Designing a minibinder against Pseudomonas protein PnpD

Target sequence: MALHHKLCHTLGVTFNLPHAETHTIVLPDAIAYNEDHAKAQTARISFALGVEGTVPGAALALYDLAVELGAPTALESLGVGEGDMQRAADIALQNPYWNPAPIEHDAILKLLSNALQGNRPA

Starting binder sequence: ARWEERPFADILADQFEKKIKKKLKKWGKKLGKGSGKRELQRLIKKLRSIERLFEVLEEVLAIL

Predicted complex (target, then binder):
Amino acid sequence: MALHHKLCHTLGVTFNLPHAETHTIVLPDAIAYNEDHAKAQTARISFALGVEGTVPGAALALYDLAVELGAPTALESLGVGEGDMQRAADIALQNPYWNPAPIEHDAILKLLSNALQGNRPA
Amino acid sequence: ARWEERPFADILADQFEKKIKKKLKKWGKKLGKGSGKRELQRLIKKLRSIERLFEVLEEVLAIL
């Protein structure tokens, strides 16, 4: 299991967050993190969304879909804050796991901070 | 871990399905009008895209 599942598991277990909302919120940022290292997989997501070869890409399209449907986009709406993201990053990185892109603490914390605030993935 | 992947995909699908069902129900009340029919057709096309998305996610999400 790679980044998306590892982060969602860490967040859900550590802060007792609802599973569906947590997965929905984290997914666009996890896709953005891995996009350059998993192009075949993200291209399949883009194709399913009807955005292949266009802007936005898969990560942005997933985020925009969540907004369009009125699904939650920000972890802060679930009752967590920035200090919790620092703790989640530390816990998620305690044990190595395989991921398409290199796992680095600063990058994971940036991902979690973006998911916390509900910003469009960069 | 394959059971973990299946519950996660089902969770995502449930969240989006609930939202889509609410929008379809609201628009179903407008189906006696021509504009309601075109909106429903657009929603059905989007729902098919979301269905394909969840099928793809079930296959690739474990490595993302």

Every structure and binding outcome here comes from computational prediction, and none has been measured.

1. Is binding gained or reduced with the binder mutation Glu59Pro? Prediction: reduced. Glu59, late in the binder's second helix, forms a salt bridge with target Arg44, and with proline the binder has no reliably modelled position. Proline removes both the charge and a backbone hydrogen-bond donor, so a disturbed helix may add to the cost. The starting design remains the parent sequence.

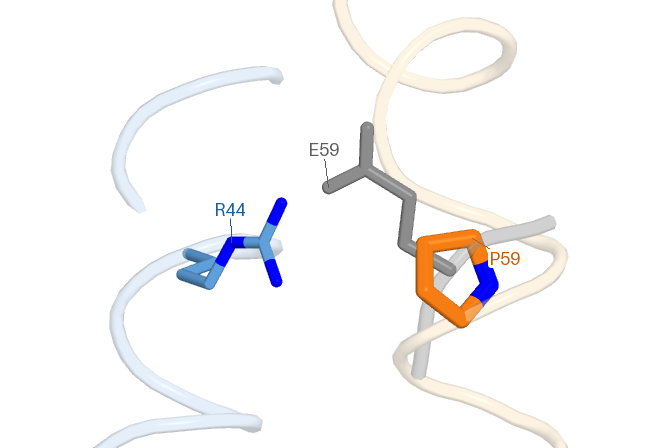
Glu59Pro beside target Arg44, with the old side chain gray, the new one orange and target residues blue. Throughout, dashed lines are the polar contacts of just the one model drawn; the text follows the consensus of the predictions, so the two can differ.

2. Is it true that Phe8Tyr, Lys19Glu, Lys46Arg and Ile50Lys together would impair recognition of the target? Prediction: true, recognition suffers. In the parent's first helix, Phe8 lies against target His5 and His23, while Lys19 touches target Leu69 and hydrogen-bonds to the Gly70 backbone. In the second, Lys46 pairs with target Glu68 and Ile50 meets target Leu65. The variant cannot be placed with confidence and is dropped. A charge beside Leu65 may be costly, but no mutation is tested alone.

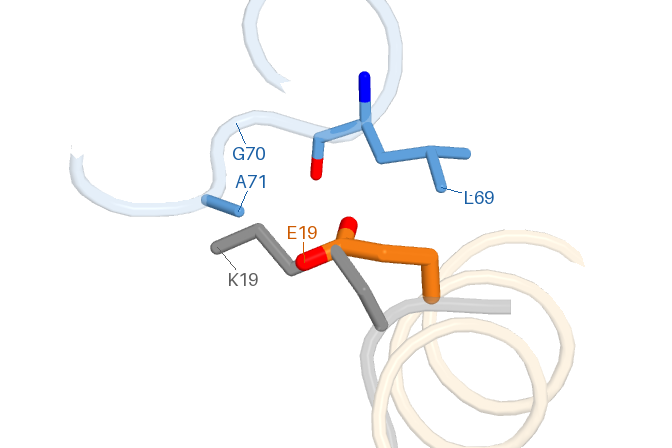
Lys19Glu near target Leu69, Gly70 and Ala71, with the variant laid onto the earlier pose.

3. Should Glu5Met be considered a gain-of-binding variant? Prediction: no, it is neutral. Neither side chain at this binder loop position keeps a steady hold on the target. Hydrogen bonds from binder Lys19 and Lys23 to the target backbone disappear without evident cost. The parent sequence stays.

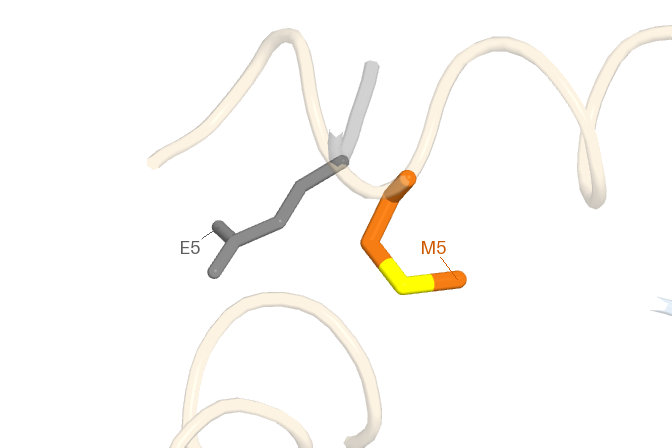
Glu5Met, with the old binder laid onto the new pose and no target residue close enough to draw.

4. Does Lys23Trp count as a gain, a loss or neutral for binding? Prediction: neutral. Binder Lys23, in the first helix, hydrogen-bonds to the backbone of target Glu68 and touches Leu69. Tryptophan makes no lasting contact, and binder Lys19 lets go of target Gly70. These interactions therefore seem dispensable. The mutation is not kept.

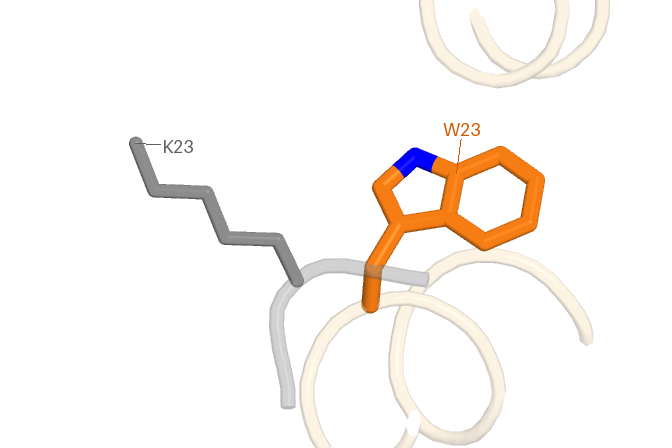
Lys23Trp, with the old binder laid onto the new pose and no target residue near enough to show.

5. Will Phe8Pro with Leu53Glu let the binder engage the target more strongly? Prediction: no, less strongly. Phe8 normally covers target His5 and His23, and Leu53, in the second helix, meets target Leu49 and Leu62. No dependable pose emerges for the variant. Proline may distort the first helix, and glutamate would put a charge among leucines, so either could be responsible. Both are discarded.

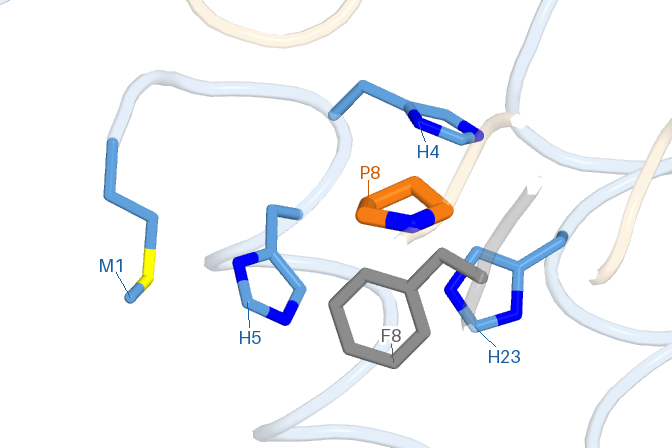
Phe8Pro with target Met1, His4, His5 and His23.

6. Would Phe8Thr with Lys23Leu make the binder better? Prediction: probably, yes. Thr8 keeps the contact with target His23 but gives up His5. Leu23 loses the backbone hydrogen bond and offers target Leu69 a nonpolar partner. Binder Leu12, Gln15 and Lys46 also reach target Leu27, Ala20 and Leu65, respectively. The credit cannot be divided between the mutations, and both enter the parent sequence.

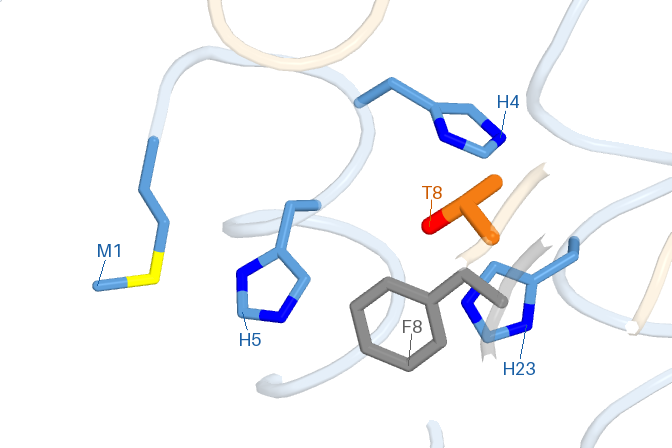
Phe8Thr with target Met1, His4, His5 and His23.

7. Does Thr8Asp strengthen or weaken binding? Prediction: it strengthens it greatly. Where threonine only touches target His23, aspartate sits against both His5 and His23 and hydrogen-bonds to them. Binder Ala62 also gains contact with target Met1. A short carboxylate can accept hydrogen bonds from histidine rings, which plausibly explains the gain. Asp8 is carried forward.

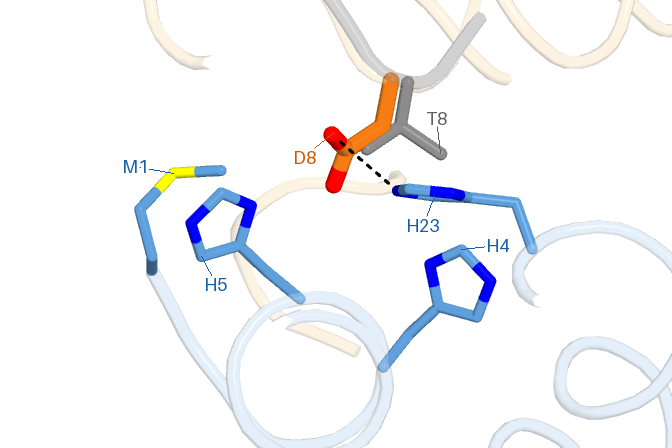
Thr8Asp among target Met1, His4, His5 and His23.

8. Phe16Met would impair recognition of the target: true or false? Prediction: true, recognition is impaired. In the parent, this first-helix ring spans target Thr24, Leu65 and Leu69, whereas methionine reaches only Leu69. Binder Ile20 also loses target Leu69, and new contacts elsewhere do not compensate. A broad, rigid ring seems to fill this largely nonpolar patch better than a flexible chain. Phe16 stays.

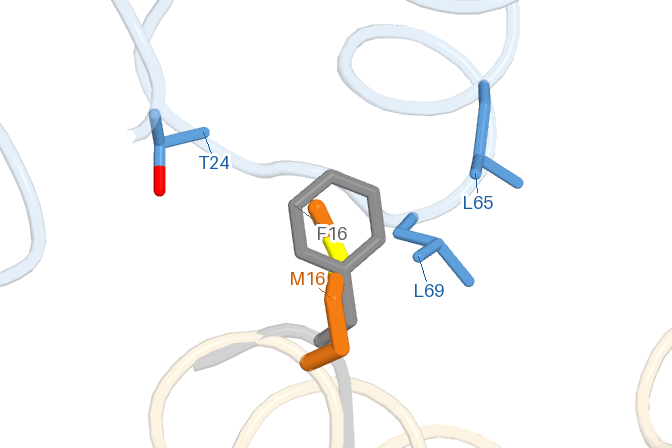
Phe16Met against target Thr24, Leu65 and Leu69.

9. Is Val60Arg a gain-of-binding variant? Prediction: no, it loses a great deal of binding. Val60, at the end of the second helix, nestles against target Gln41 and Ile45, while arginine finds no stable partner. Binder Ala62 loses its backbone hydrogen bonding with target Ala2, and binder Arg42 its salt bridge with target Glu68. A long, charged chain probably fits poorly here, near target Arg44, and unsettles the binder's tail. Valine is retained.

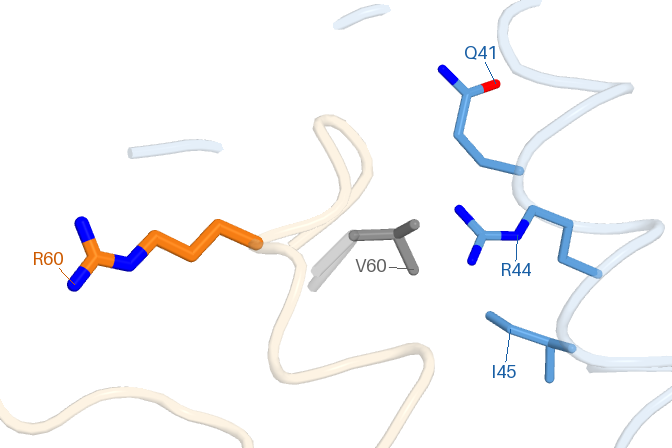
Val60Arg near target Gln41, Arg44 and Ile45.

10. How should Gln15Arg be labelled: gain, loss or neutral? Prediction: a large loss. Gln15, in the first helix, rests on target Ala20 and Thr24. Arginine keeps Ala20 and forms a salt bridge with target Glu21, but leaves Thr24, while binder Ile20 slips off target Leu69. These changes do not readily explain so large a drop, but they show that a new salt bridge need not help. The parent is unchanged.

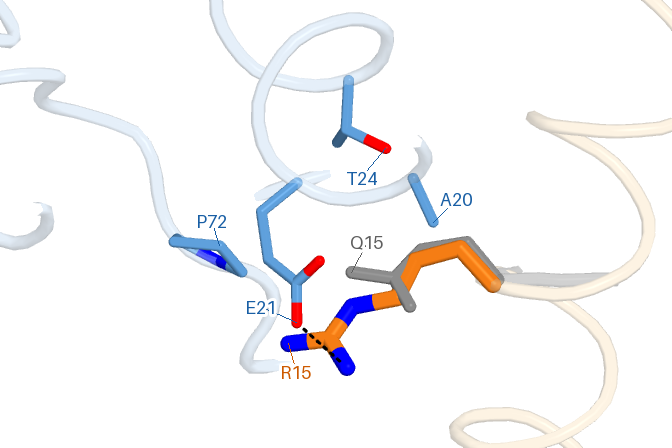
Gln15Arg with target Ala20, Glu21, Thr24 and Pro72.

11. Will Gln15Phe, Glu17Asn, Ser49Ile and Leu61Val together give a stronger hold on the target? Prediction: yes, stronger. Phe15 keeps target Ala20 and Thr24 and extends to Glu21 and Pro72. In the second helix, Ser49 only grazes target Ala48, whereas Ile49 settles against target Leu49. Binder position 17 stays off the interface, and Val61 touches target His4 as leucine did. Binder Trp3 gains a backbone hydrogen bond to target His19, though Asp8 loses its bond to target His23. Wider nonpolar coverage may explain the gain, but no mutation is isolated. All four join the parent sequence.

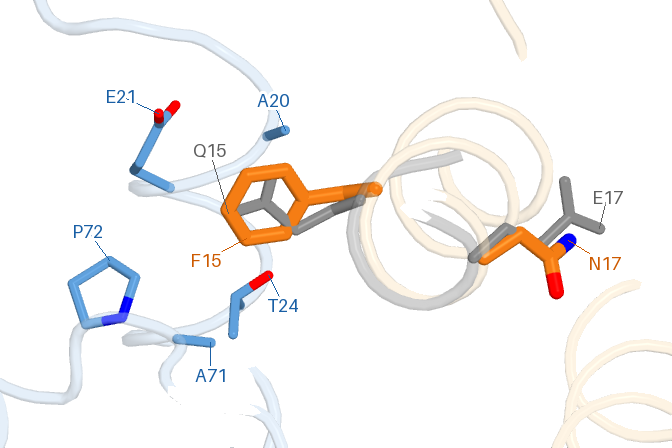
Gln15Phe and Glu17Asn, with target Ala20, Glu21, Thr24, Ala71 and Pro72.

12. Would Leu53Ala improve the binder? Prediction: probably not; it looks worse. Alanine still touches target Leu49, but binder Phe16 loses target Leu62, and Trp3 loses its backbone bond to target His19. Despite new contacts elsewhere, the small methyl group probably leaves this hydrophobic site underfilled. Leu53 stays.

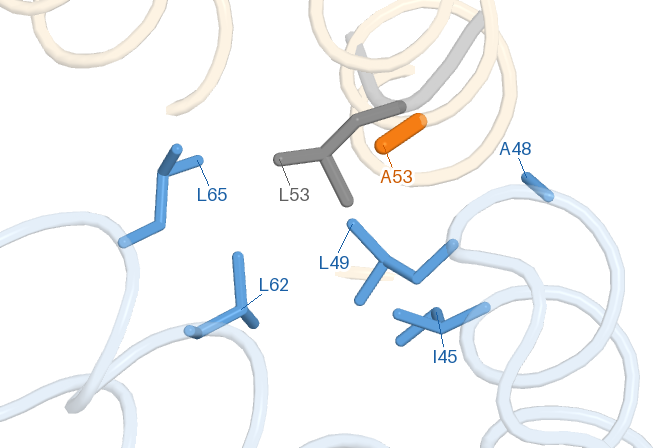
Leu53Ala among target Ile45, Ala48, Leu49, Leu62 and Leu65.

13. Is binding gained or reduced with Glu4Gln and Leu57Met? Prediction: neither; it is about unchanged. In the binder's opening loop, Gln4 still touches target His9 but lacks glutamate's hydrogen bond to it. In the second helix, Met57 meets target Leu27 and Ile45 just as leucine does, suggesting room for either nonpolar chain. Neither mutation is adopted.

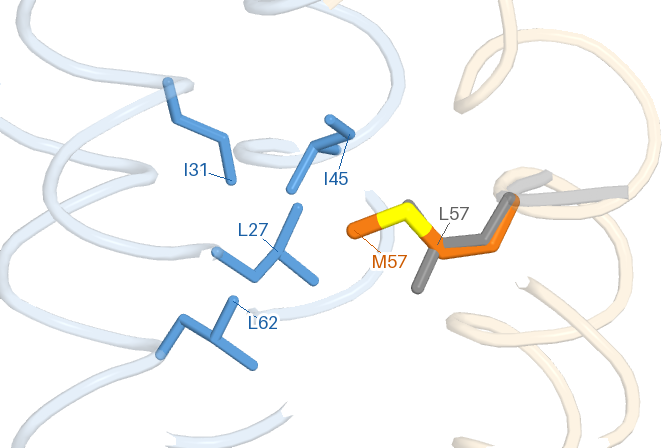
Leu57Met with target Leu27, Ile31, Ile45 and Leu62.

14. Is it true that Ile11Leu with Val60Ile would impair recognition? Prediction: not true; recognition holds steady. Leu11, in the first helix, preserves the contacts with target His19, Ala20 and His23, and Ile60 those with target Gln41 and Ile45. Both swaps conserve hydrophobic character, which may be why they are tolerated. The parent sequence stands.

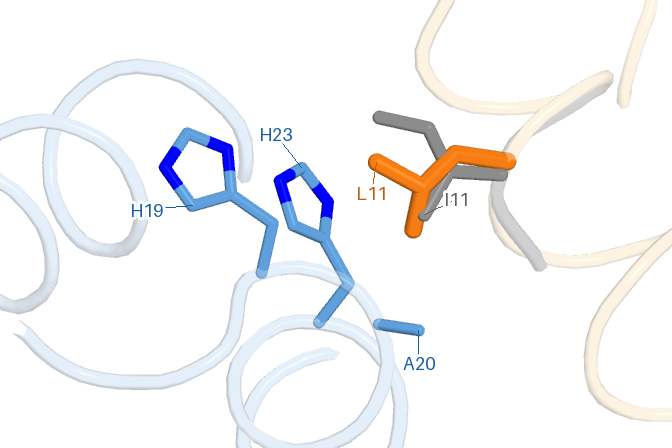
Ile11Leu beside target His19, Ala20 and His23.

15. Should the combination of Ile11Lys, Leu53Val, Glu59Gly and Val60Leu be considered a gain-of-binding variant? Prediction: no, binding falls sharply. Lys11 loses target His23 and only brushes His19 and Ala20, and Gly59 forfeits the salt bridge with target Arg44. Val53 touches target Ala48 and Leu49, while Leu60 keeps valine's partners. Binder Phe16 also loses target Leu62 and Leu65. Thinner packing, the missing charge pair and glycine's flexibility could each contribute. The set is rejected.

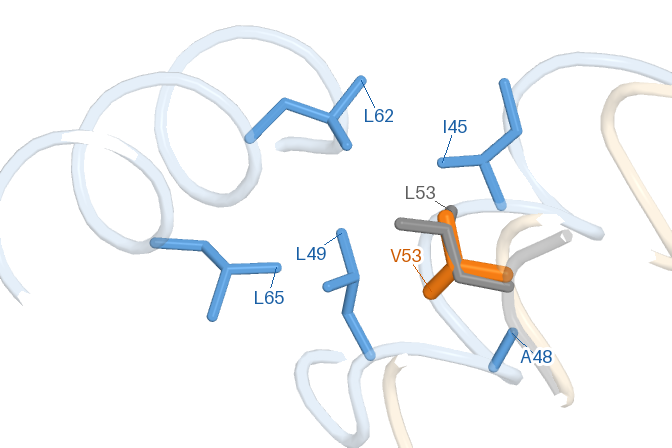
Leu53Val among target Ile45, Ala48, Leu49, Leu62 and Leu65.

16. Is Glu5Met with Leu12Ile a gain, a loss or neutral? Prediction: neutral. Binder position 5 again has no steady partner. In the first helix, Ile12 keeps target His23 but loses leucine's contact with Thr24, apparently at little cost. Neither mutation is carried forward.

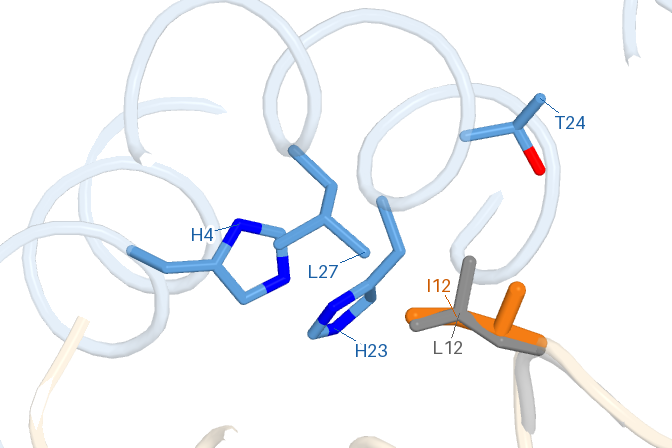
Leu12Ile with target His4, His23, Thr24 and Leu27.

The best design overall comes from step 11 and is predicted to bind far better than the start, with a confidently modelled interface. It carries Phe8Asp, Gln15Phe, Glu17Asn, Lys23Leu, Ser49Ile and Leu61Val.

Final binder sequence: ARWEERPDADILADFFNKKIKKLLKKWGKKLGKGSGKRELQRLIKKLRIIERLFEVLEEVVAIL

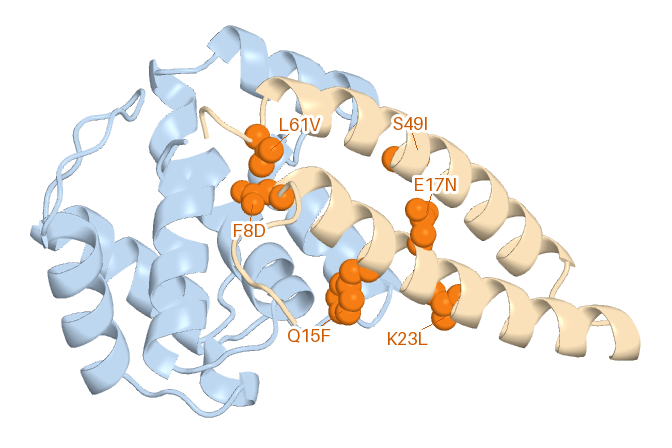
The final complex, with the target pale blue, the binder pale orange and side chains that differ from the start as orange spheres.

What does this target want from a binder? The predictions favor aspartate at binder position 8, beside target His5 and His23, the clearest gain from a single mutation. They favor Phe16 across target Thr24, Leu62, Leu65 and Leu69, Leu53 against target Leu49, and a branched nonpolar residue at position 60 against target Gln41 and Ile45. Positions 11, 12 and 57 appear to accept similar hydrophobic side chains. Phe15, Leu23 and Ile49 add nonpolar contact, though each is supported only in combination.

The modelled interface also relies on binder Trp3 near target His9 and His19, salt bridges from binder Glu59 to target Arg44 and from binder Arg42 and Lys46 to target Glu68, and backbone hydrogen bonds between the binder's tail and target Ala2, Leu3 and His4. The predictions argue against arginine at binder positions 15 and 60, proline at 59, methionine at 16 and alanine at 53, and, less directly, against charges at 11, 50 and 53.